Fitting a nanobody to a bacterial sorting domain

The target comes from a Winogradskyella psychrotolerans protein containing a secretion system C-terminal sorting domain, and may be just one domain of it. Its site is a stretch of strands and adjoining loops, where aromatic and aliphatic side chains lie beside charged ones.

Target sequence: MNIYPNPVSDNLFISKPNSEVLDVVLYDIYGNSVLQQKTIGESVDVSILTEGIYFIEISSENGRRIQKIIKA

Starting nanobody: QVQLVESGGGVVQAGGSLRLSCAASGSISSIAVVAWYRQAPGNVRRLVAAIIGRRGLINYEDSVRGRFTISRDNAENTVSLQMNSLKPEDTAIYYCNVFDVRLSPSDDGESWGQGTQVTVSS

Here is the predicted structure of the unmutated complex.
């Protein structure tokens, strides 16, 4: 699974070898949820978010992971 | 980048308890995410528990909710995972993971420990 680009301006892409539904949550550095979305390996529109550091949580039937995202 | 060392793993009977500890080489006050992951044989590494952001939002995998407690101690530069009511399904290598808040084009501020084995016998 690849998440790009990072830094990101408008659209964040999630590349997976499988076509599974992903639950995506973005958190700011304070821990507030600022965006929640279900997707099937498609883009997440982050254009409304202010510049800064965010943490993306990606959940699927195969587990959950958290990664740092830099919004430009 | 902090260095992380896990401890507290071992062999325990089902129903027992273990407390995992993750010692950081530097101050963790700038760290925005602290987490424990686990990896069972033949499986991918999966999130078990995390503390997210400066407000400390706590997130648990559903299978451990109510049994495991994640905590951090900024004064001691440690992250801990208290594991109660252990089941054979909890058998895995447990890894400590952190993200700091710094910006870096070549370094995302992520650090991992080497892992500690937890084995729960029936």
């Amino acid at each position: 699974m690849n998440i790009y680009p990072n830094p990101v301006s408008d659209n964040l892409f999630i590349s997976k070898p499988n076509s599974e539904v992903l639950d995506v949550v973005l958190y700011d550095i304070y821990g507030n949820s600022v965006l929640q979305q279900k997707t099937i390996g498609e883009s997440v529109d982050v254009s409304i978010l202010t510049e800064g550091i965010y943490f993306i949580e990606i959940s699927s039937e195969n587990g959950r992971r958290i990664q740092k995202i830099i919004k430009a | 980048q902090v260095q992380l060392v896990e401890s507290g793993g071992g062999v325990v009977q089902a129903g027992g308890s273990l407390r995992l500890s993750c010692a950081a080489s530097g101050s963790i006050s700038s760290i925005a995410v602290v987490a424990w992951y686990r990896q069972a044989p033949g499986n991918v590494r999966r999130l078990v528990a995390a503390i997210i952001g400066r407000r400390g939002l706590i997130n648990y995998e559903d299978s451990v909710r109510g049994r495991f407690t994640i905590s951090r101690d900024n004064a001691e530069n440690t992250v801990s995972l208290q594991m109660n009511s252990l089941k054979p399904e909890d058998t895995a290598i447990y890894y400590c993971n952190v993200f700091d808040v710094r910006l870096s084009p070549s370094d995302d501020g992520e650090s991992w420990g080497q892992g500690t084995q937890v084995t729960v016998s029936s």

Every structure and every verdict on binding here is computed, not measured. Residues are numbered sequentially along each chain, not by an antibody scheme.

At the outset, the binder's CDR1 loop rests on target Phe55, and CDR2 meets the target segment from Tyr27 to Asn32. CDR3 reaches target Ile53, Phe55 and Lys68, while the framework runs along target Asn62 to Ile66. Each candidate makes swaps in the binder, working from the best design so far, initially the starting nanobody.

The first candidate combines Gly53Asp and Leu57Tyr in CDR2. Gly53 grazes target Ile29, Tyr30 and Gly31, and Leu57 rests against target Tyr27. In this model, the pair appears to leave the binder worse at binding, and it is set aside. No reliable pose emerges, but a carboxylate may be poorly suited to this uncharged stretch of loop.

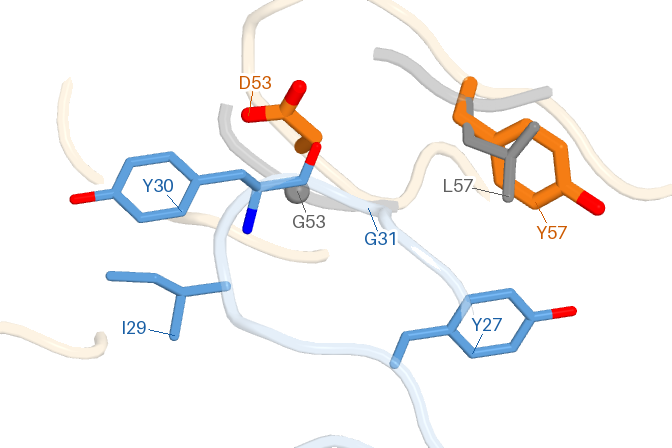
Gly53Asp and Leu57Tyr, with old side chains gray and new ones orange, beside target Tyr27, Ile29, Tyr30 and Gly31 in blue. The close-ups each come from a single predicted structure, whose polar contacts are dashed; only those that persist from model to model count as bonds in the text.

Next come Arg55Tyr in CDR2 and Gly109Lys in CDR3. Arg55 lies against target Tyr30, pairs backbones with it and hydrogen-bonds to target Asn32, while Gly109 skims target Lys68. Prediction places the candidate far below the best design so far. Its placement is uncertain, though tyrosine might lose the Asn32 bond and the added lysine might repel Lys68.

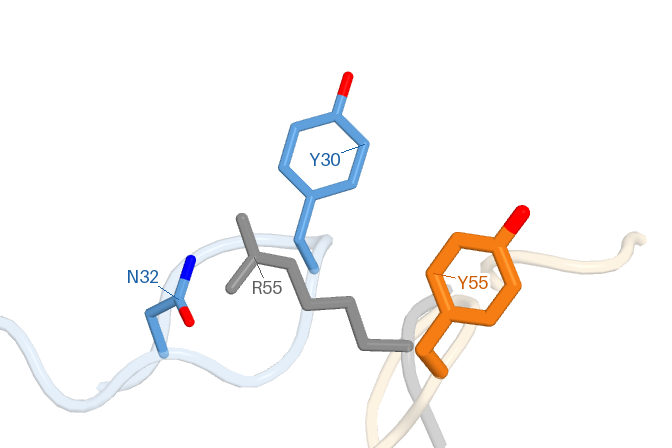
Arg55Tyr beside target Tyr30 and Asn32.

Leu57Phe and Asn59Tyr put two rings into CDR2, where Leu57 contacts target Tyr27 and Asn59 hydrogen-bonds to target Glu57 and Arg64. Predicted binding is impaired, with no dependable pose. A small amide plausibly fits beside those charged partners more easily than a phenol does.

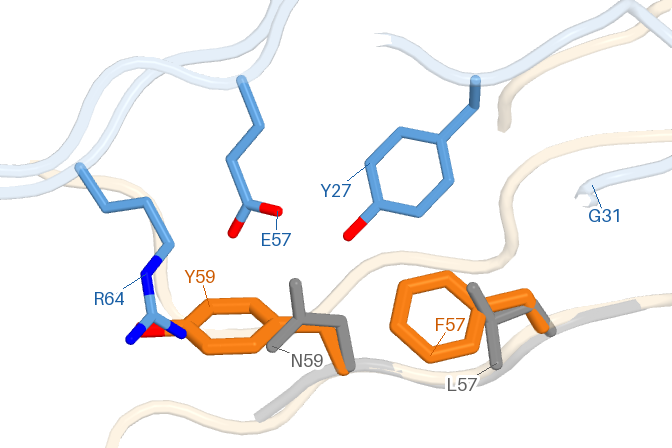
Leu57Phe and Asn59Tyr laid onto the earlier pose, with target Tyr27, Glu57 and Arg64.

Val33Ile lengthens a CDR1 side chain that sits on target Phe55, and Asp100Pro replaces a CDR3 residue in faint contact with target Lys68. The modelled binder appears far worse at binding. It has no clear position on the target, perhaps because isoleucine crowds the ring or proline bends CDR3 unfavorably.

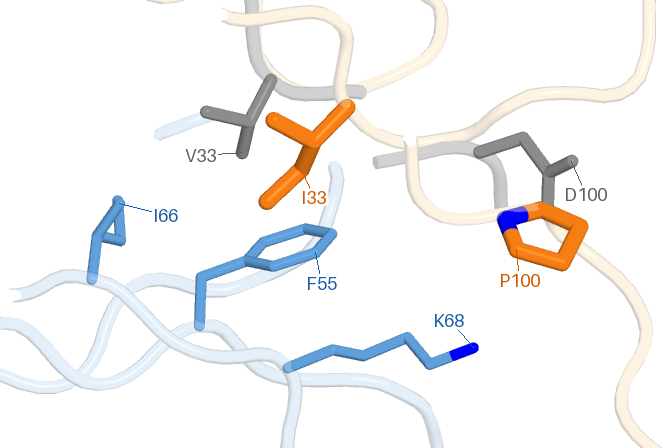
Val33Ile and Asp100Pro with target Phe55, Ile66 and Lys68.

Gly53Ile and Leu57Tyr revisit the glycine beside the target's Ile29 loop and the leucine on target Tyr27. The calculation ranks this candidate far below the best design so far and yields no trustworthy pose. The first candidate also carries Tyr57, so the steeper fall suggests that branched isoleucine suits position 53 even less than aspartate, possibly for lack of room.

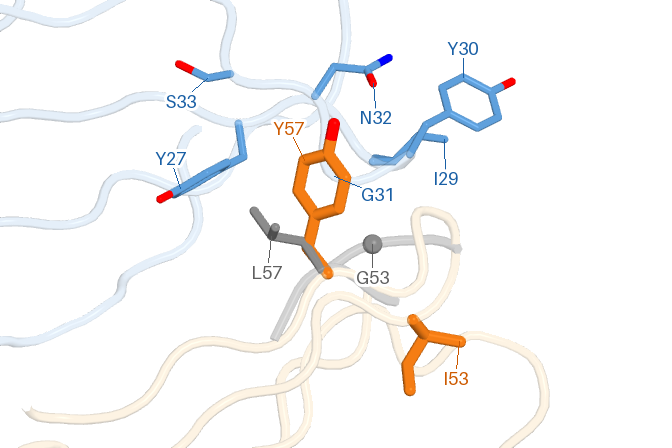
Gly53Ile and Leu57Tyr overlaid on the earlier pose, near target Tyr27 and Ile29 through Ser33.

Ile52Phe in CDR2 and Phe99Trp in CDR3 enlarge two hydrophobic residues. Ile52 bridges target Tyr27 and Ile66, and Phe99 lies across target Phe55, Ile66, Gln67 and Lys68. Computed binding is severely impaired, and the pose is unresolved. Both original side chains already meet the target, so larger ones may hold the surfaces apart.

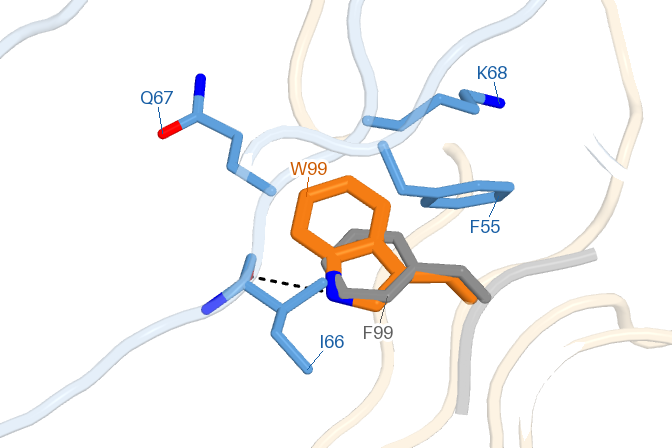
Phe99Trp with target Phe55, Ile66, Gln67 and Lys68.

Gly53Arg and Asp107Tyr alter two glancing contacts, that of CDR2 with the target's Ile29 loop and that of CDR3 with target Lys68. In the model, they leave the binder much worse at binding, without a settled pose. Arginine may be too large for the glycine's place, and removing aspartate may sacrifice a loose attraction to the lysine.

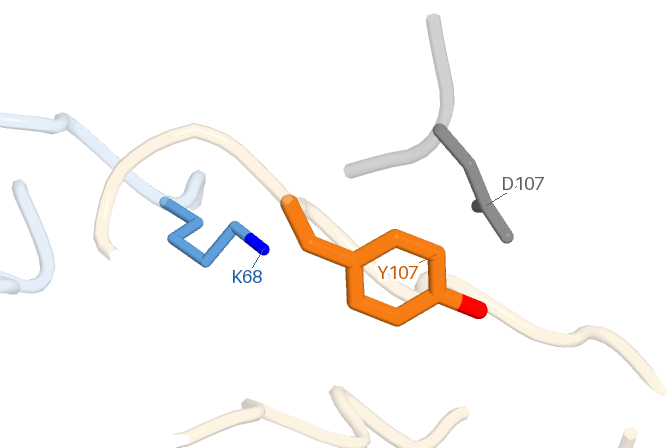
Asp107Tyr superimposed on the earlier pose, beside target Lys68.

Val33Gly removes the CDR1 side chain resting on target Phe55, while Gly53Gln adds one beside target Ile29, Tyr30 and Gly31. The prediction falls far below the best design so far. No reliable contacts can be read, but lost cover on Phe55 and crowding at the loop are both reasonable explanations.

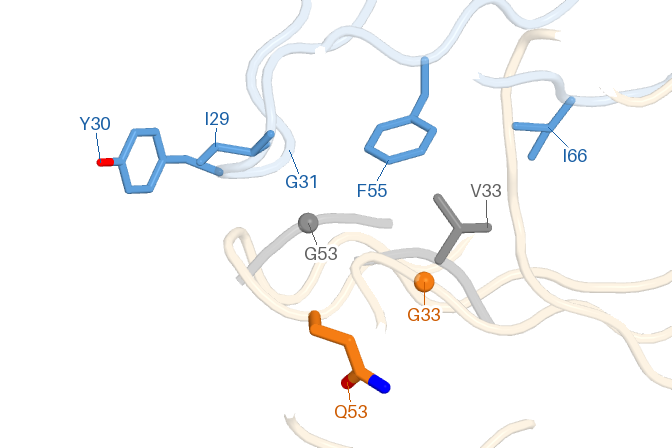
Val33Gly and Gly53Gln laid onto the earlier pose, with target Ile29, Tyr30, Phe55 and Ile66.

Val101Pro and Asp108Tyr both lie in CDR3. Val101 brushes target Ile53, and the backbone of Asp108 hydrogen-bonds to target Lys68. Expected binding is greatly impaired, so the starting nanobody still stands. The pose is uncertain; a stiffer backbone or the loss of negative charge could disturb the loop's approach to Lys68.

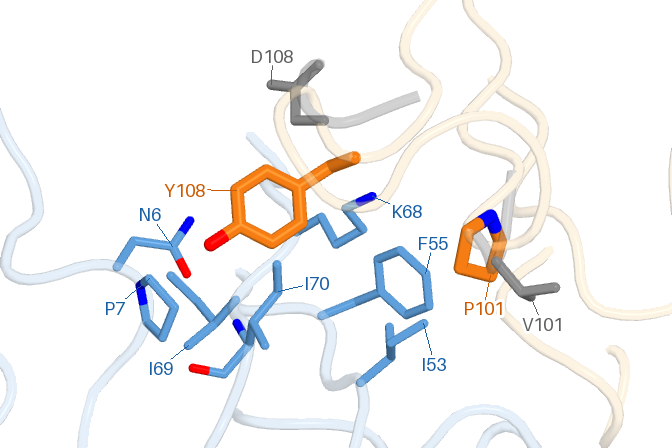
Val101Pro and Asp108Tyr overlaid on the earlier pose, with target Ile53, Phe55, Lys68 and Ile70.

Phe99Val and Pro105Trp redistribute bulk within CDR3. Phe99 spans target Phe55 and Ile66 through Lys68, whereas Pro105 has no lasting contact. In this model, the swaps appear to make the binder better at binding, and both are carried forward.

Val99 keeps contact with target Phe55 and Lys68, and Trp105 reaches target Ile70. Binder Ile31 now meets target Ile29, and binder Val33 meets target Ile66, although binder Ala32 eases off Phe55. Framework Arg46 leaves target Asn62 and bonds to the backbone of target Ser60. The smaller valine may let its neighbors settle closer, or tryptophan may add useful hydrophobic contact; this candidate cannot separate the two.

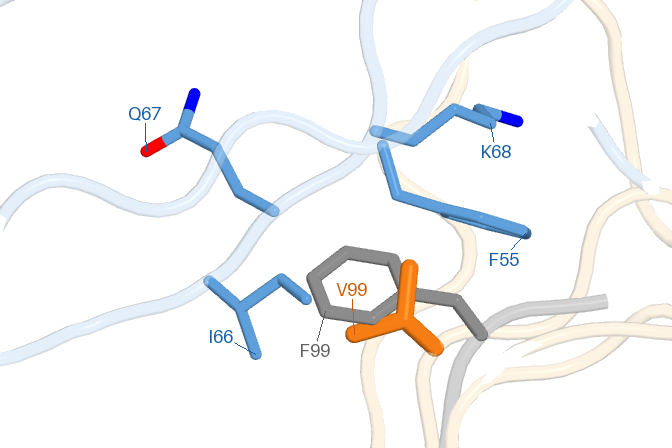
Phe99Val with target Phe55, Ile66, Gln67 and Lys68.

On this new background, Ala32Leu changes a CDR1 residue that grazes target Phe55, and Val99Tyr changes the valine against target Phe55 and Lys68. Prediction puts the candidate about level with the best design so far, and it is not kept. Leu32 contacts target Ile29 and Phe55, while Tyr99 leans on target Gln67 and Lys68. Binder Ile31 loses its hold on Ile29, so hydrophobic contact seems to be traded more than added.

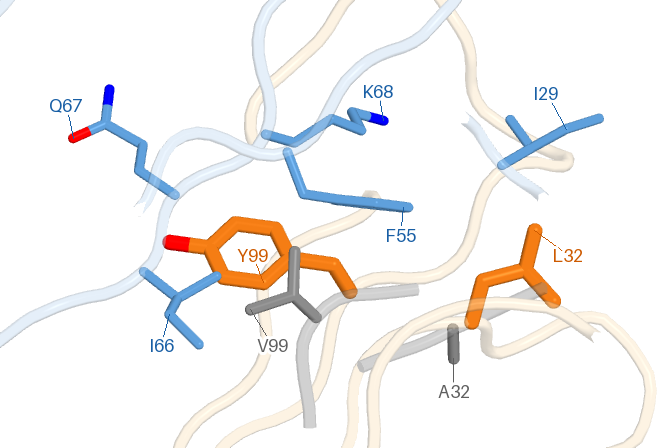
Ala32Leu and Val99Tyr with target Ile29, Phe55, Gln67 and Lys68.

Val99Phe restores the original ring where valine touches target Phe55 and Lys68, and Asp100Pro replaces its neighbor, which only skims Lys68. Predicted binding is sharply impaired, with no credible pose. Renewed bulk, a constrained CDR3 backbone or both could be responsible.

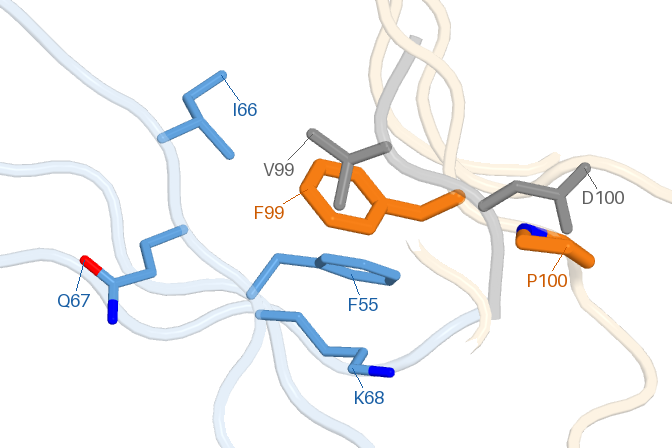
Val99Phe and Asp100Pro with target Phe55, Ile66, Gln67 and Lys68.

Val33Ile and Asp100Pro are then paired again. Val33 now contacts both target Phe55 and Ile66, and Asp100 remains at the edge of target Lys68. The modelled binder again appears far worse at binding and cannot be placed reliably. The changes at positions 99 and 105 evidently do not make this pair tolerable.

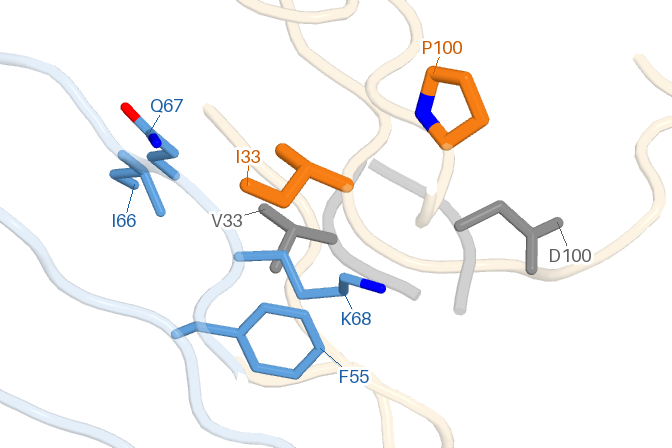
Val33Ile and Asp100Pro with target Phe55, Ile66, Gln67 and Lys68.

Ile31Phe puts a ring where CDR1 touches target Ile29, and Trp105Pro removes the CDR3 ring lying on target Ile70. The calculation places this candidate above the best design so far, and both swaps are kept. Phe31 covers target Tyr30 as well as Ile29, framework Arg46 regains contact with target Gly63, and Pro105 has no steady partner. A broad ring plausibly suits the loop's adjacent aliphatic and aromatic side chains, although the restored proline may also help shape CDR3.

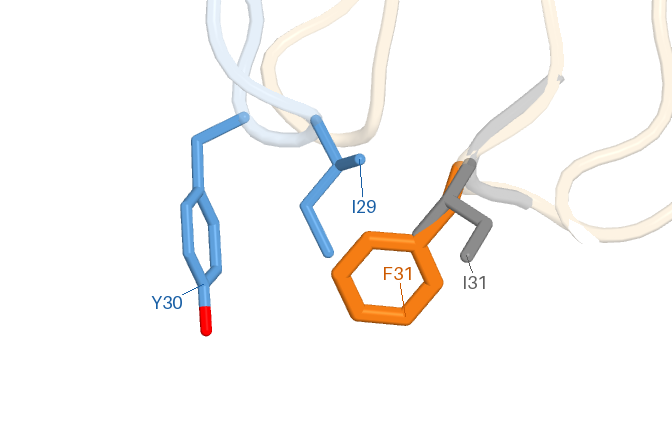
Ile31Phe beside target Ile29 and Tyr30.

Arg54Leu in CDR2 is paired with Leu103Pro in CDR3. Arg54 shares a backbone hydrogen bond with target Ile29 and rests on target Tyr30, while Leu103 contacts target Ile53 and Ile70. Computed binding is essentially unchanged, and the swaps are not adopted. Leu54 preserves both interactions, which suggests that they need no positive charge. Pro103 only brushes target Lys68, and binder Arg55 shifts its packing from target Tyr30 to Gly31. The contacts do not clearly explain why losing Leu103 costs so little.

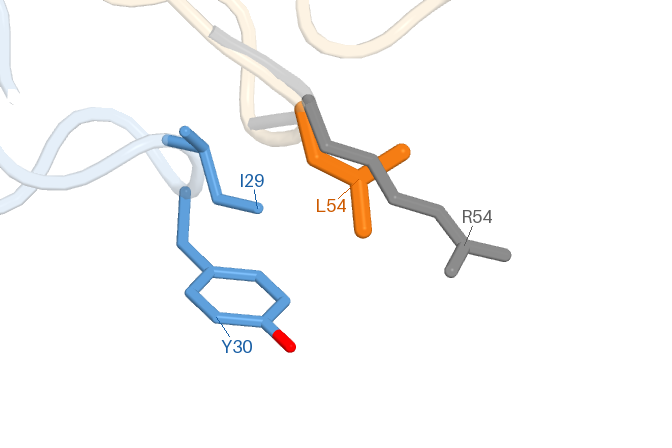
Arg54Leu beside target Ile29 and Tyr30.

Asp100Pro and Val101Pro set consecutive prolines into CDR3. By now the Asp100 backbone hydrogen-bonds to target Lys68, and Val101 sits on target Ile53 and Phe55. In the model, the binder appears far worse at binding. The pose shifts, leaving both prolines grazing the target's Ile29 loop, which binder Phe31 no longer covers. Binder Arg46 also approaches the like charge of target Arg65. Proline restricts backbone angles and lacks an amide hydrogen, so the loop probably cannot keep its former shape.

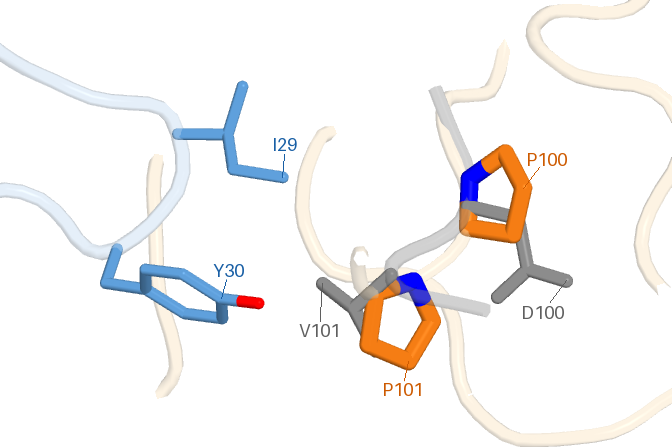
Asp100Pro and Val101Pro near target Ile29 and Tyr30, with the old binder laid onto the new pose.

Ile52Thr and Gly53Leu change adjacent CDR2 residues, the first against target Tyr27 and Ile66 and the second lightly touching target Ile29 through Gly31. Prediction ranks the pair far below the best design so far, without a dependable pose. Threonine offers less hydrophobic surface, and leucine may crowd the loop.

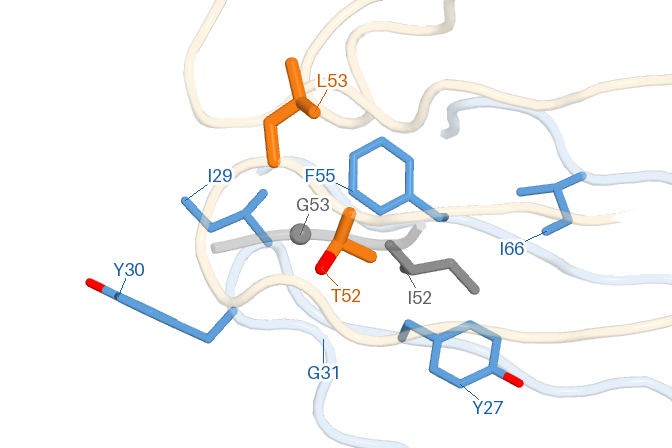
Ile52Thr and Gly53Leu overlaid on the earlier pose, with target Tyr27, Ile29, Tyr30 and Ile66.

Ala50Val and Ile52Leu are modest CDR2 swaps, at an alanine just reaching target Ile66 and the isoleucine spanning target Tyr27 and Ile66. Predicted binding is heavily impaired. In a shifted pose, both new residues meet target Phe55, and Leu52 also touches target Tyr27 and Gly31. Binder Phe31 loses target Ile29 and Tyr30, binder Val33 loses target Ile66, and binder Arg46 nears target Arg65. Shape seems to matter here as well as hydrophobicity.

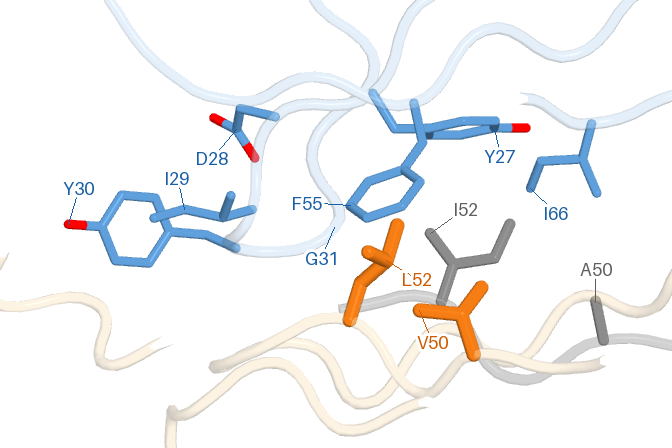
Ala50Val and Ile52Leu with target Tyr27, Gly31, Phe55 and Ile66.

The best design overall differs from the start by Ile31Phe and Phe99Val, position 105 having returned to proline. It is predicted to bind far better than the starting nanobody, with moderate confidence in the modelled interface.

Final sequence: QVQLVESGGGVVQAGGSLRLSCAASGSISSFAVVAWYRQAPGNVRRLVAAIIGRRGLINYEDSVRGRFTISRDNAENTVSLQMNSLKPEDTAIYYCNVVDVRLSPSDDGESWGQGTQVTVSS

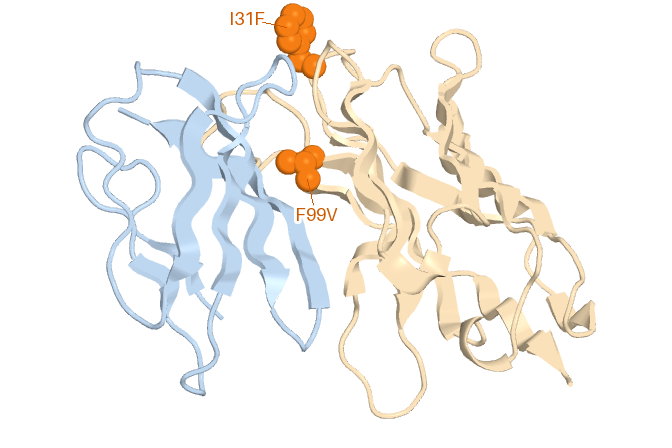
The whole final complex, with the target pale blue, the binder pale orange, and binder Phe31 and Val99 as orange spheres.

The predictions favor closely fitted hydrophobic side chains on this target. An aromatic ring at binder position 31 covers target Ile29 and Tyr30, alongside a compact valine at 99 on target Phe55 and Lys68, though neither swap is tested alone. Binder Val33, Ile52, Leu57 and Val101 cover the patch formed by target Tyr27, Ile53, Phe55 and Ile66. Hydrogen bonds border that patch: the binder's backbone at 54 and 55 pairs with the target's Ile29 loop, framework Tyr37, Leu47 and Tyr60 hold the target strand at Arg64 and Ile66, the small amide of binder Asn59 meets target Tyr27 and Glu57, and the CDR3 backbone engages target Lys68.

Binder positions 32, 54 and 103 appear more forgiving, as does tyrosine at 99 when accompanied by Leu32. On the evidence of paired swaps, the predictions favor keeping glycine at 53 and avoiding proline at 100 or 101, reshaped side chains at 33 or 52, rings at 57 or 59, and tyrosine in place of the aspartates at 107 and 108.